Substitutions in a minibinder against a Bagridae fatty-acid binding protein

The target is a cytosolic fatty-acid binding proteins domain-containing protein from Bagridae.

Target sequence: MDAFIGTWKIIKKVNLDEYLKAIGIDEVSNDVKLTETVSKEGDYVVWKIMNSHHARDMNFILDKVFYDGTLQGRQCFSTINLNGNQLVQVRKWGRNESTIIREVKGNNMIMTLKFGDVEAQRIYEKV

Starting binder sequence: PSFKALLDLFANHRIDAEDIERRADVTPEDMLDIPEMIDSVEGMEQKEGEPLDPRLRGLLDVLRRLRAQ

A model of the two together, with the target as the first chain:
Amino acid sequence: MDAFIGTWKIIKKVNLDEYLKAIGIDEVSNDVKLTETVSKEGDYVVWKIMNSHHARDMNFILDKVFYDGTLQGRQCFSTINLNGNQLVQVRKWGRNESTIIREVKGNNMIMTLKFGDVEAQRIYEKV
Amino acid sequence: PSFKALLDLFANHRIDAEDIERRADVTPEDMLDIPEMIDSVEGMEQKEGEPLDPRLRGLLDVLRRLRAQ
């Protein structure tokens, strides 16, 4: 868990438009700067997600289901597990499921986003 | 307060699920979401009989009561 603590700025996206389309998000043109800040408060992980216009948090305990906000008006629930060096998130809305895997490799965090046959990546650099 | 706003406060551990039930202005549009939310929470229950997280159990109970109205 400690490897993820810090501030991360997005530097690369791979196939993200196809992932967003598959989960039902119309692409909003201003995915400009994405910064994620990770810290701990006791057992809680505080994961702040910010772009130039919006901020949201995930506040969670590993291995425990939490309410994960909305996705185009759809209410989402997630569990995040630490599996070796990977944080594996399963995010559900209704009967849909997306898997989001985060791994720190050197000074980068690699986020892999999966839904059905679609796979995408966001690549971050530690600030 | 809106149902969504109270869900966000619940997600940030600022309120309990019962606070949502007591305080929320649940709209007809919100009521349409509730069966799907119940499906999501139930789908996350452990298959091996592990108890649901107490906070999420509380949310599920509130959602079921709202659906029954």
């Amino acid at each position: 868990m400690d490897a993820f603590i810090g501030t991360w700025k997005i530097i690369k996206k791979v196939n993200l438009d196809e992932y967003l389309k598959a989960i039902g998000i119309d692409e909003v043109s201003n995915d400009v700067k994405l910064t994620e800040t990770v810290s701990k408060e006791g057992d809680y992980v505080v994961w702040k997600i910010m772009n130039s216009h919006h901020a949201r948090d995930m506040n969670f305990i590993l291995d425990k289901v939490f309410y994960d906000g909305t996705l185009q008006g759809r209410q989402c629930f997630s569990t995040i597990n630490l599996n070796g060096n990977q944080l594996v998130q399963v995010r559900k809305w209704g009967r849909n499921e997306s898997t989001i895997i985060r791994e720190v490799k050197g000074n980068n965090m690699i986020m892999t986003l999966k839904f059905g046959d679609v796979e995408a990546q966001r690549i971050y650099e530690k600030v | 307060p809106s149902f969504k706003a109270l869900l966000d406060l619940f997600a940030n551990h600022r309120i309990d699920a019962e606070d949502i039930e007591r305080r929320a202005d649940v709209t007809p549009e919100d009521m349409l979401d509730i069966p799907e939310m119940i499906d999501s929470v139930e789908g996350m229950e452990q298959k091996e009989g592990e108890p649901l997280d107490p906070r999420l159990r509380g949310l599920l109970d509130v959602l079921r009561r709202l659906r029954a109205q």

All structures and changes in binding described here are computed predictions rather than measurements.

Problem 1. The starting binder is the incumbent, meaning the best design so far. Its Met37, in helix 3, rests against the target's Gln75 and Phe77. Does M37N make it less effective in predicted binding?

Solution. Yes, far less effective. The mutant has no reliable placement on the target. A short, polar amide is probably a poor replacement for methionine's flexible, nonpolar chain beside an aromatic ring.

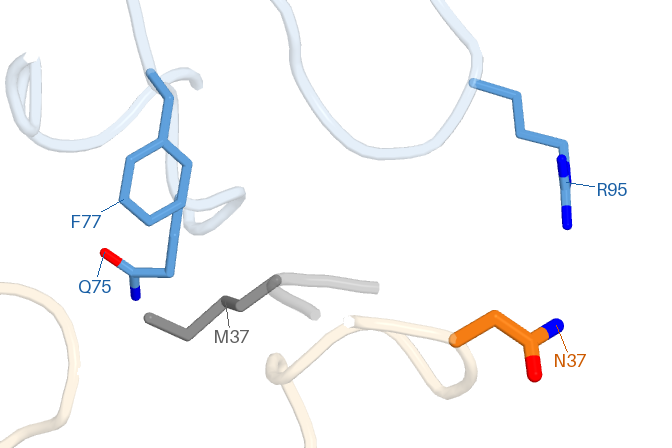
M37N overlaid on the incumbent's pose, with the old side chain gray, the new one orange, and target residues Gln75, Phe77 and Arg95 blue. Here and below, any dashes link polar atoms that lie close in one sampled model; the text goes by what most predictions agree on, which may be fewer bonds.

Problem 2. M37Y puts a ring in place of the same methionine, next to target Gln75 and Phe77. Does this mutant gain or lose predicted affinity?

Solution. It loses affinity, though less severely, and its position is again uncertain. Tyrosine offers nonpolar surface but may be too bulky and rigid to fit as methionine does.

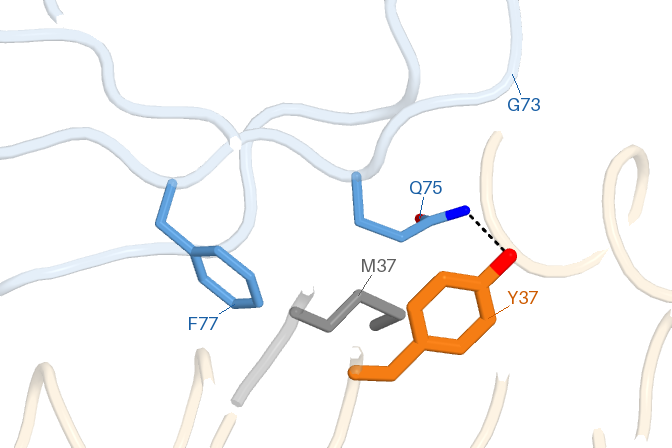
M37Y with target residues Gly73, Gln75 and Phe77.

Problem 3. Binder Leu9 in helix 1 has no consistent target contact, Val41 in helix 3 meets target Phe77, and loop residue Asp53 lies against target Lys64. Is it correct to say that L9E/V41L/D53A outperforms the incumbent in predicted binding?

Solution. No, it underperforms, and the starting binder stays. With no dependable structure and three simultaneous substitutions, this mutant alone cannot show which is responsible.

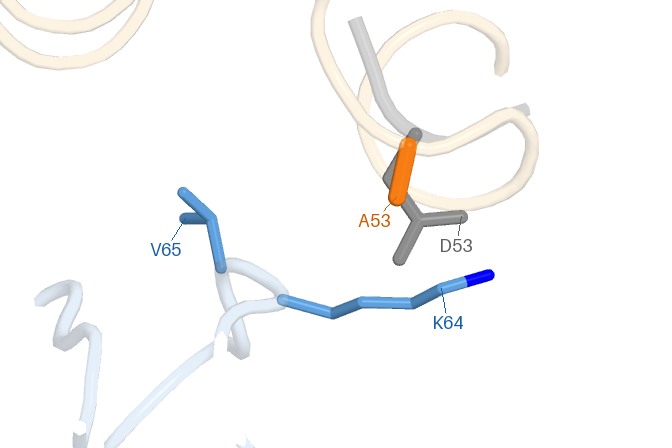
D53A from the triple mutant, overlaid on the incumbent's pose near target Lys64 and Val65.

Problem 4. D53A alone trims the binder's loop aspartate beside target Lys64 to a methyl group. Is this mutant expected to bind more tightly or more loosely?

Solution. Far more tightly, and it becomes the incumbent. Ala53 only grazes target Tyr44, Ile61 and Lys64. Meanwhile, binder Glu48 now touches target Thr79, hydrogen-bonds to Asn81 and approaches the similarly charged Asp63. A small nonpolar residue may let the loop settle more comfortably. The previous loss therefore seems to come from L9E, V41L or both.

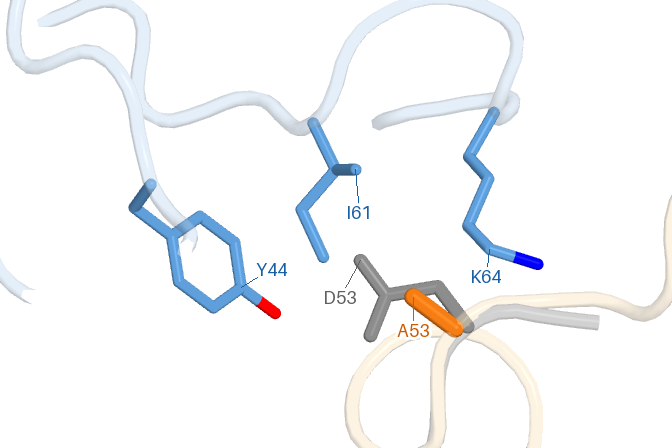
D53A with target Tyr44, Ile61 and Lys64, the earlier binder superimposed on the new pose.

Problem 5. Binder Ala11 in helix 1 sits against target Tyr67 and hydrogen-bonds through its backbone to Asn59. In helix 3, Glu36 forms a salt bridge with target Arg74, and Glu45 skims target Val65. Does A11R/E36K/E45N weaken predicted binding?

Solution. Yes, greatly, and no credible complex emerges. Lysine could repel Arg74, and arginine could crowd the space alanine occupies, but their effects cannot be separated.

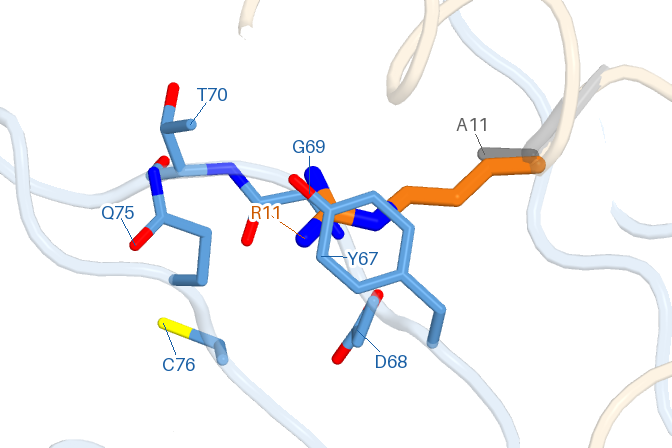
A11R overlaid on the incumbent's pose, with target residues including Tyr67, Asp68 and Gln75.

Problem 6. The binder's loop residue His13 contacts target Tyr44 and Asn59. Its Glu48 in helix 3 hydrogen-bonds to target Thr79 and Asn81, and its Leu59 in helix 4 brushes target Tyr67 and Phe77. Does H13D/E48L/L59W gain or lose predicted affinity?

Solution. It loses a great deal, and its contacts cannot be established. Removing the histidine ring, adding a bulky tryptophan and placing leucine among polar groups are all possible causes.

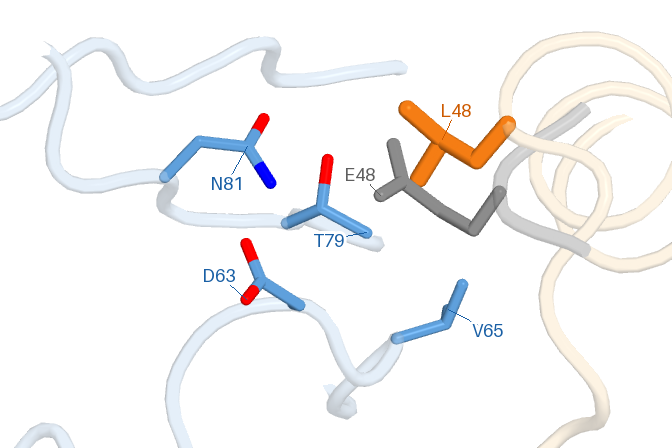
E48L with target Asp63, Val65, Thr79 and Asn81.

Problem 7. H13K/E36Y/M44R replaces the histidine beside target Tyr44 and the glutamate paired with target Arg74. It also replaces Met44 in helix 3, which nestles among target Val65, Phe77, Ser78, Thr79 and Lys92. Is this mutant predicted to outperform the incumbent?

Solution. No, it falls far short and has no trustworthy docked position. Tyrosine cannot keep the salt bridge, and arginine would bring positive charge to a partly nonpolar patch near Lys92. Any of the three substitutions may contribute.

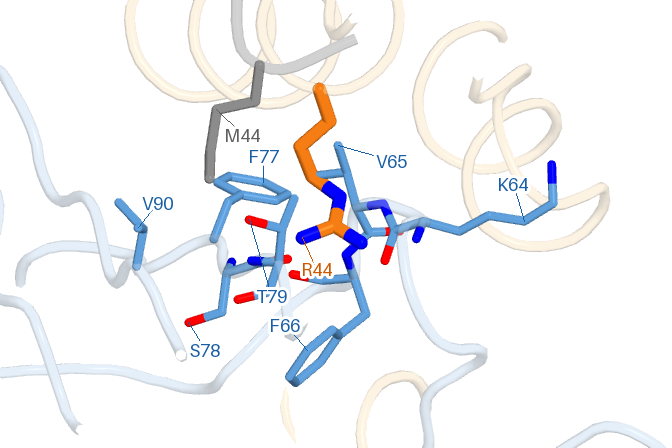
M44R overlaid on the incumbent's pose, with target residues including Val65, Phe77 and Thr79.

Problem 8. H13G removes the binder side chain that leans on target Tyr44 and Asn59. Should we expect tighter or looser binding?

Solution. Much looser, with no convincing bound arrangement. This single substitution suggests that His13 matters in its own right, whether through its ring contacts or because glycine makes the loop too flexible.

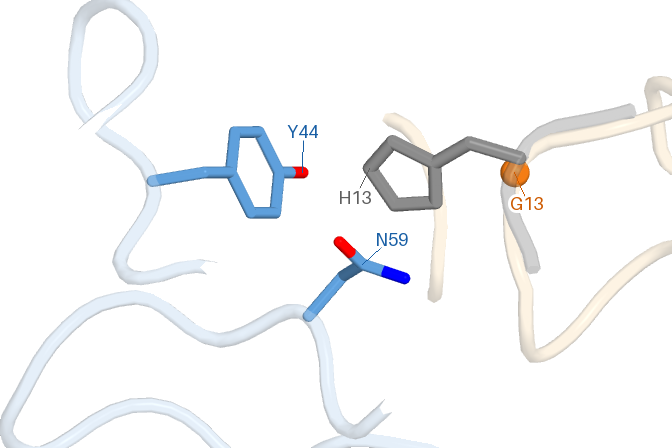
H13G overlaid on the incumbent's pose beside target Tyr44 and Asn59.

Problem 9. Binder Glu36 pairs with target Arg74, Val41 touches target Phe77, and loop residue Glu50 just reaches target Asp63 and Lys64. Does E36T/V41Y/E50T make the binder less effective in the prediction?

Solution. Yes, far less effective, and its placement is unresolved. Threonine at position 36 gives up the charge pair, while tyrosine may overfill valine's space. Neither explanation is tested separately.

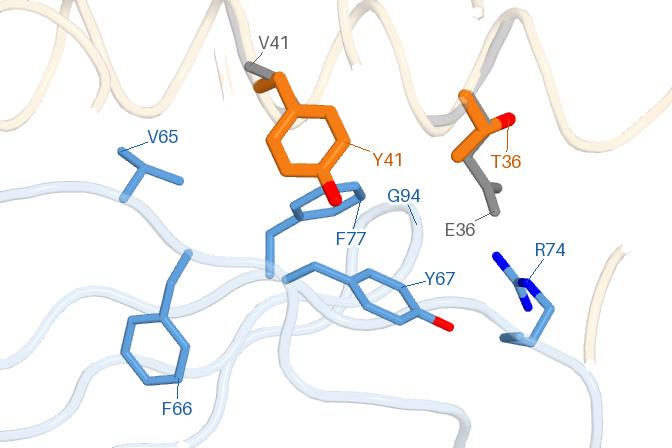
E36T/V41Y overlaid on the incumbent's pose, with target residues including Tyr67, Arg74 and Phe77.

Problem 10. In binder helix 3, Asp33 lightly touches target Gly73 and Gln75, Glu36 meets target Arg74 and Gly94, and Met37 covers target Gln75 and Phe77. Does predicted affinity rise or fall with D33Y/E36D/M37A?

Solution. It falls sharply, leaving no reliable contacts to inspect. Losing methionine is a plausible cause, given the earlier single substitutions there, although the shorter acid or the new tyrosine could also hurt.

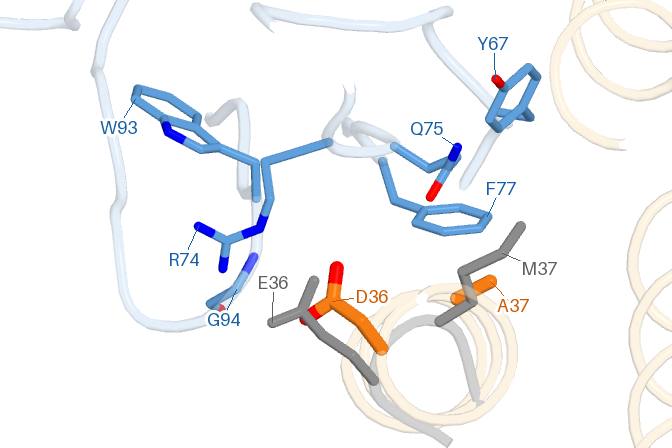
E36D/M37A overlaid on the incumbent's pose, with target residues including Arg74, Gln75 and Phe77.

Problem 11. Asn12 in binder helix 1 hydrogen-bonds to the backbone of target Asp57. Is it fair to expect N12F to outperform the incumbent?

Solution. No, it is predicted to do far worse and cannot be placed with confidence. A phenyl ring cannot make that hydrogen bond, so a compact polar group probably suits this stretch of target backbone better.

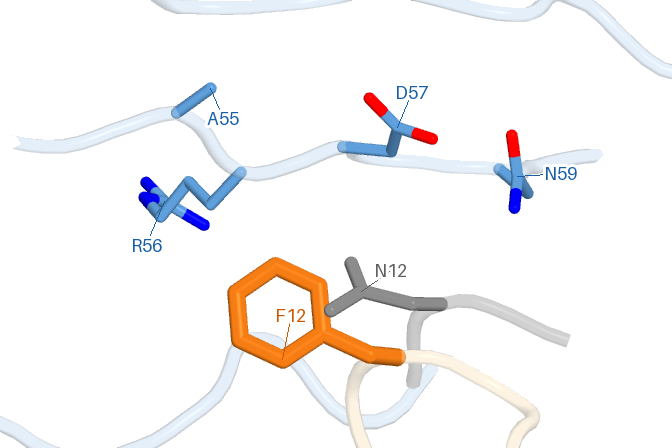
N12F with target Ala55, Arg56, Asp57 and Asn59.

Problem 12. Binder Glu48 hydrogen-bonds to target Thr79 and Asn81 while lying near Asp63. Is E48N, with its shorter, neutral side chain, predicted to bind more tightly or more loosely?

Solution. More tightly, so the incumbent now carries E48N/D53A. Asn48 makes only marginal contact with target Lys92. Relief of repulsion from Asp63 may outweigh the lost hydrogen bonds. The earlier E48L also removes this charge, but its two companion substitutions obscure its effect.

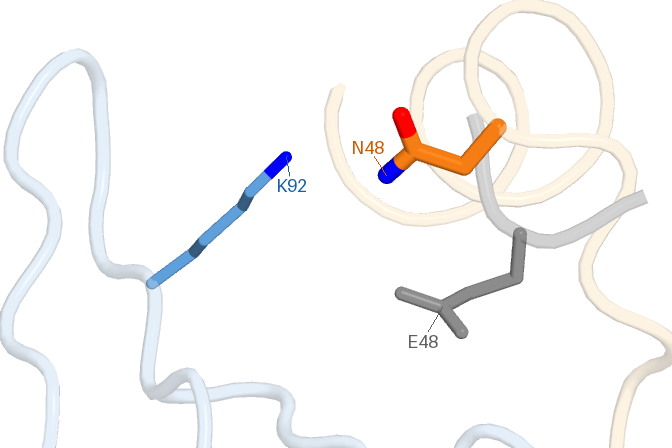
E48N with target Lys92, the earlier binder superimposed on the new pose.

Problem 13. In this incumbent, loop residue Glu50 hydrogen-bonds to target Thr79. Does E50I render the binder less effective in modelled binding?

Solution. Yes, by a wide margin. The binder shifts, and Ile50 scarcely reaches target Ile61. Binder Lys4, Met44 and Asn48 gain contacts with target Gly73, Phe66 and Lys64, respectively, while binder Leu7, Ala11 and His13 lose theirs with target Tyr67, Asn59 and Tyr44. The cost may come from this displacement more than from isoleucine's local chemistry.

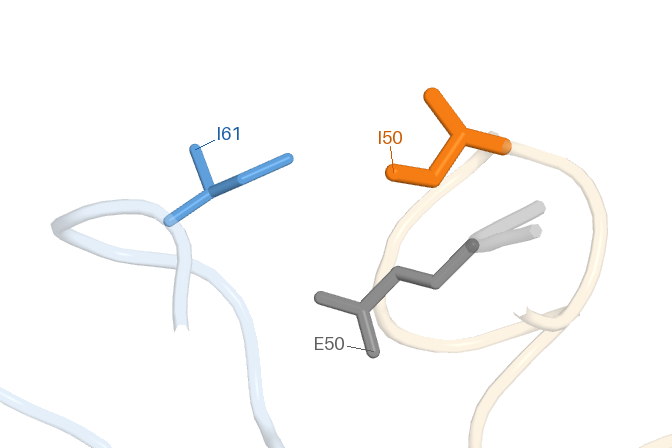
E50I with target Ile61, the earlier binder superimposed on the new pose.

Problem 14. Leu7 in binder helix 1 presses against target Tyr67. Does L7H gain or lose computed affinity?

Solution. It loses heavily, with no well-defined complex. The more polar histidine presumably covers the tyrosine ring less well than leucine's branched hydrocarbon does.

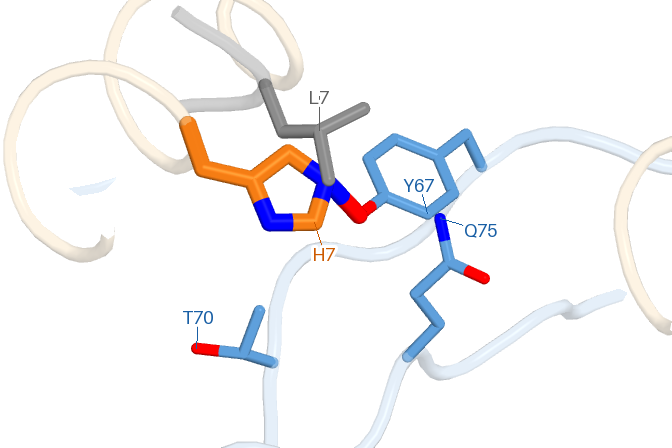
L7H with target Tyr67, Thr70 and Gln75.

Problem 15. Binder His13 touches target Tyr44 and Asn59, Val41 meets target Phe77, and Ala53 now shares a backbone-to-backbone hydrogen bond with target Val65. Does H13N/V41A/A53D outperform the incumbent in predicted binding?

Solution. No, it underperforms. Asn13 only brushes Asn59, while Ala41 still meets Phe77. Asp53 keeps the backbone bond, hydrogen-bonds to target Tyr44 and touches Phe66, and binder Asn48 gains contacts with target Asp63 and Val65. These additions apparently fail to offset the smaller side chains at 13 and 41, or the cost of drawing aspartate out of water.

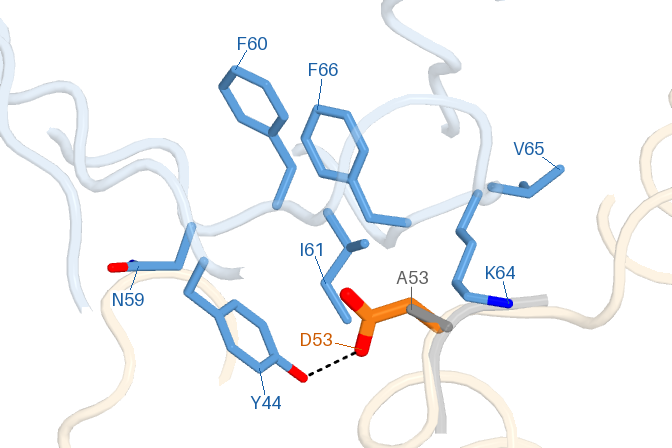
A53D with target residues including Tyr44, Val65 and Phe66.

Problem 16. A53S adds a hydroxyl to the binder alanine whose backbone pairs with target Val65. Is the predicted binding tighter or looser?

Solution. Far looser, and the bound position is uncertain. Serine could make the same backbone bond, so the contacts do not explain so large a loss. Small size alone seems insufficient here, and nonpolar character may matter too.

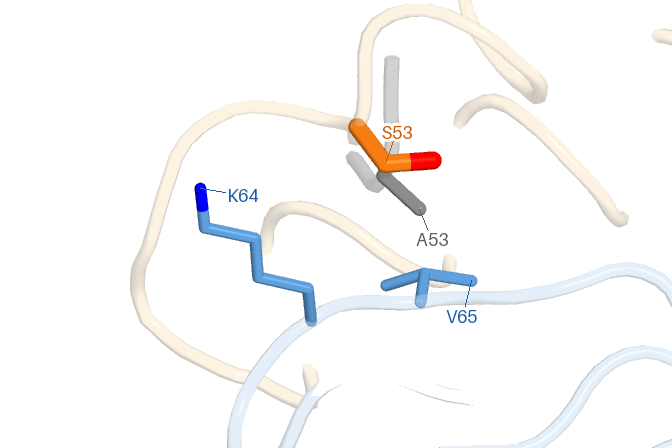
A53S overlaid on the incumbent's pose near target Lys64 and Val65.

Problem 17. E50H replaces the binder's loop glutamate that hydrogen-bonds to target Thr79. Does it make predicted binding less effective?

Solution. No, it is about equally effective, and the incumbent stays. His50 rests on Thr79, and binder Pro51 gains contact with target Lys64. Close packing can apparently stand in for the hydrogen bond.

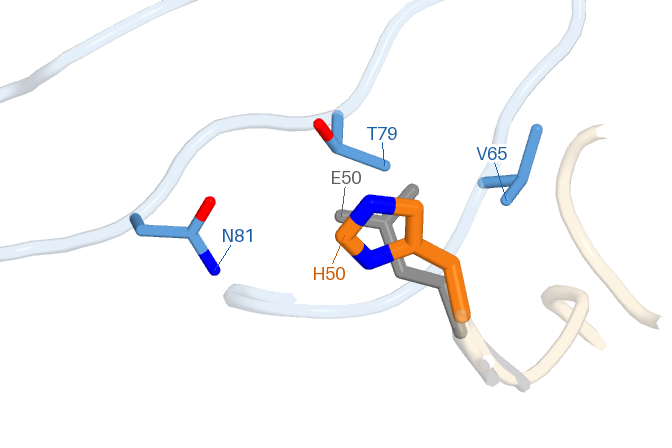
E50H with target Val65, Thr79 and Asn81.

Problem 18. Binder Ser40 in helix 3 touches target Phe77, Glu50 bonds to target Thr79, and Leu56 in helix 4 lies against target Val65, Phe66 and Phe77. Does S40T/E50I/L56A gain or lose predicted affinity?

Solution. It gains affinity, and all three substitutions enter the incumbent. Thr40 reaches target Lys92 as well as Phe77, and Ile50 settles on Val65 and Thr79. Ala56 retains only faint contact, while binder Leu59 comes against Phe77. Since E50I alone is strongly unfavorable, its effect depends on one or both partners. Perhaps the smaller Ala56 or threonine's extra methyl helps the loop seat isoleucine.

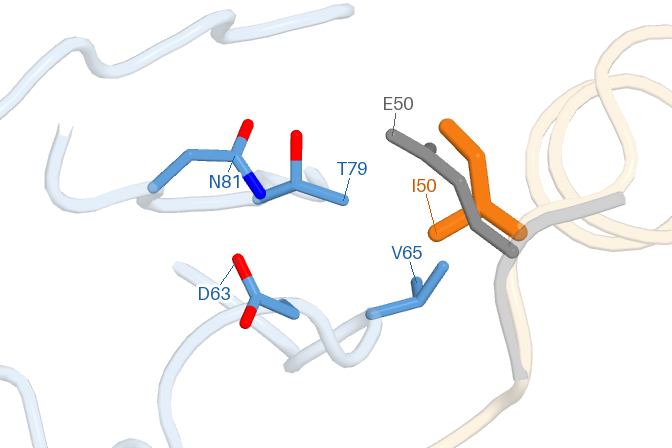
E50I in the triple mutant, with target Asp63, Val65, Thr79 and Asn81.

Problem 19. The binder's loop residue Leu52 lies against target Val65. Is it correct to expect L52Y to outperform the incumbent?

Solution. No, its predicted binding is far worse. Tyr52 still meets Val65, and binder Ile50 adds a contact with target Lys64, so the contacts leave the loss unexplained. The larger ring might strain the loop.

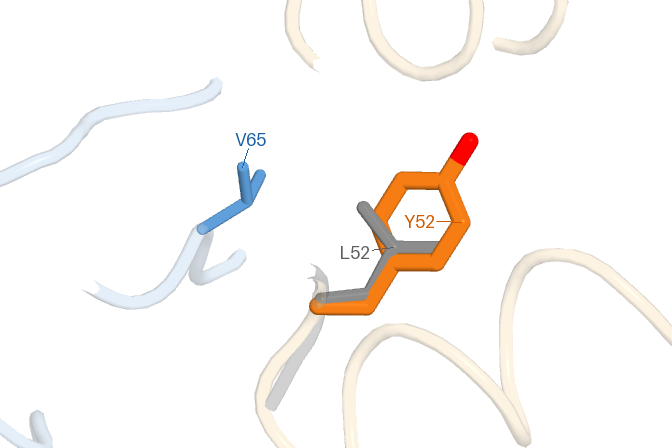
L52Y with target Val65.

The best design overall carries S40T/E48N/E50I/D53A/L56A. It is predicted to bind far better than the starting binder, and its interface is modelled with confidence.

Final sequence: PSFKALLDLFANHRIDAEDIERRADVTPEDMLDIPEMIDTVEGMEQKNGIPLAPRARGLLDVLRRLRAQ

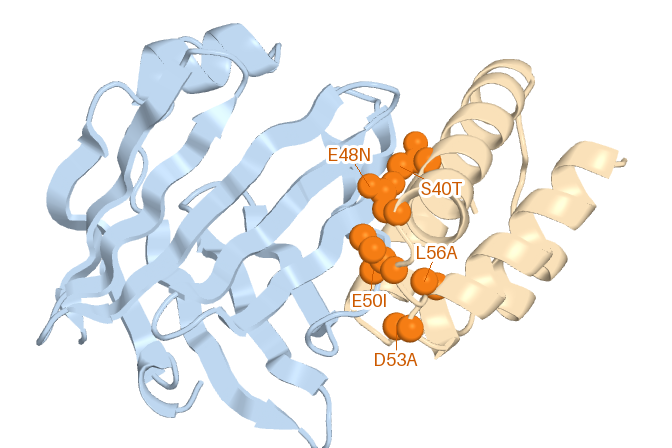
The whole final complex, with the target pale blue, the binder pale orange and side chains that differ from the start as orange spheres.

The predictions favor a binder that covers the target's Tyr67 and Phe77 with well-fitted, largely nonpolar side chains. Binder Leu7, Phe10 and Ala11 surround Tyr67, while binder Met37, Thr40, Val41 and Met44 gather on Phe77, and Leu59 touches both rings. Single substitutions support leucine at 7 and methionine at 37 most directly.

Around this patch, the predictions favor binder Asn12 for its hydrogen bond to the target's Asp57 backbone, and binder His13 against target Tyr44 and Asn59. The salt bridge from binder Glu36 to target Arg74 also looks worth keeping, although it is never altered alone. In the binder loop running along target Val65, leucine is preferred at 52 and alanine at 53. Neutral asparagine is preferred to glutamate at 48, and isoleucine at 50 is favored only in the company of S40T/L56A.

The predictions argue against polar or bulkier replacements in the nonpolar patch, aromatic rings at binder positions 12 and 52, serine or aspartate at 53, and an acid at 48 close to target Asp63.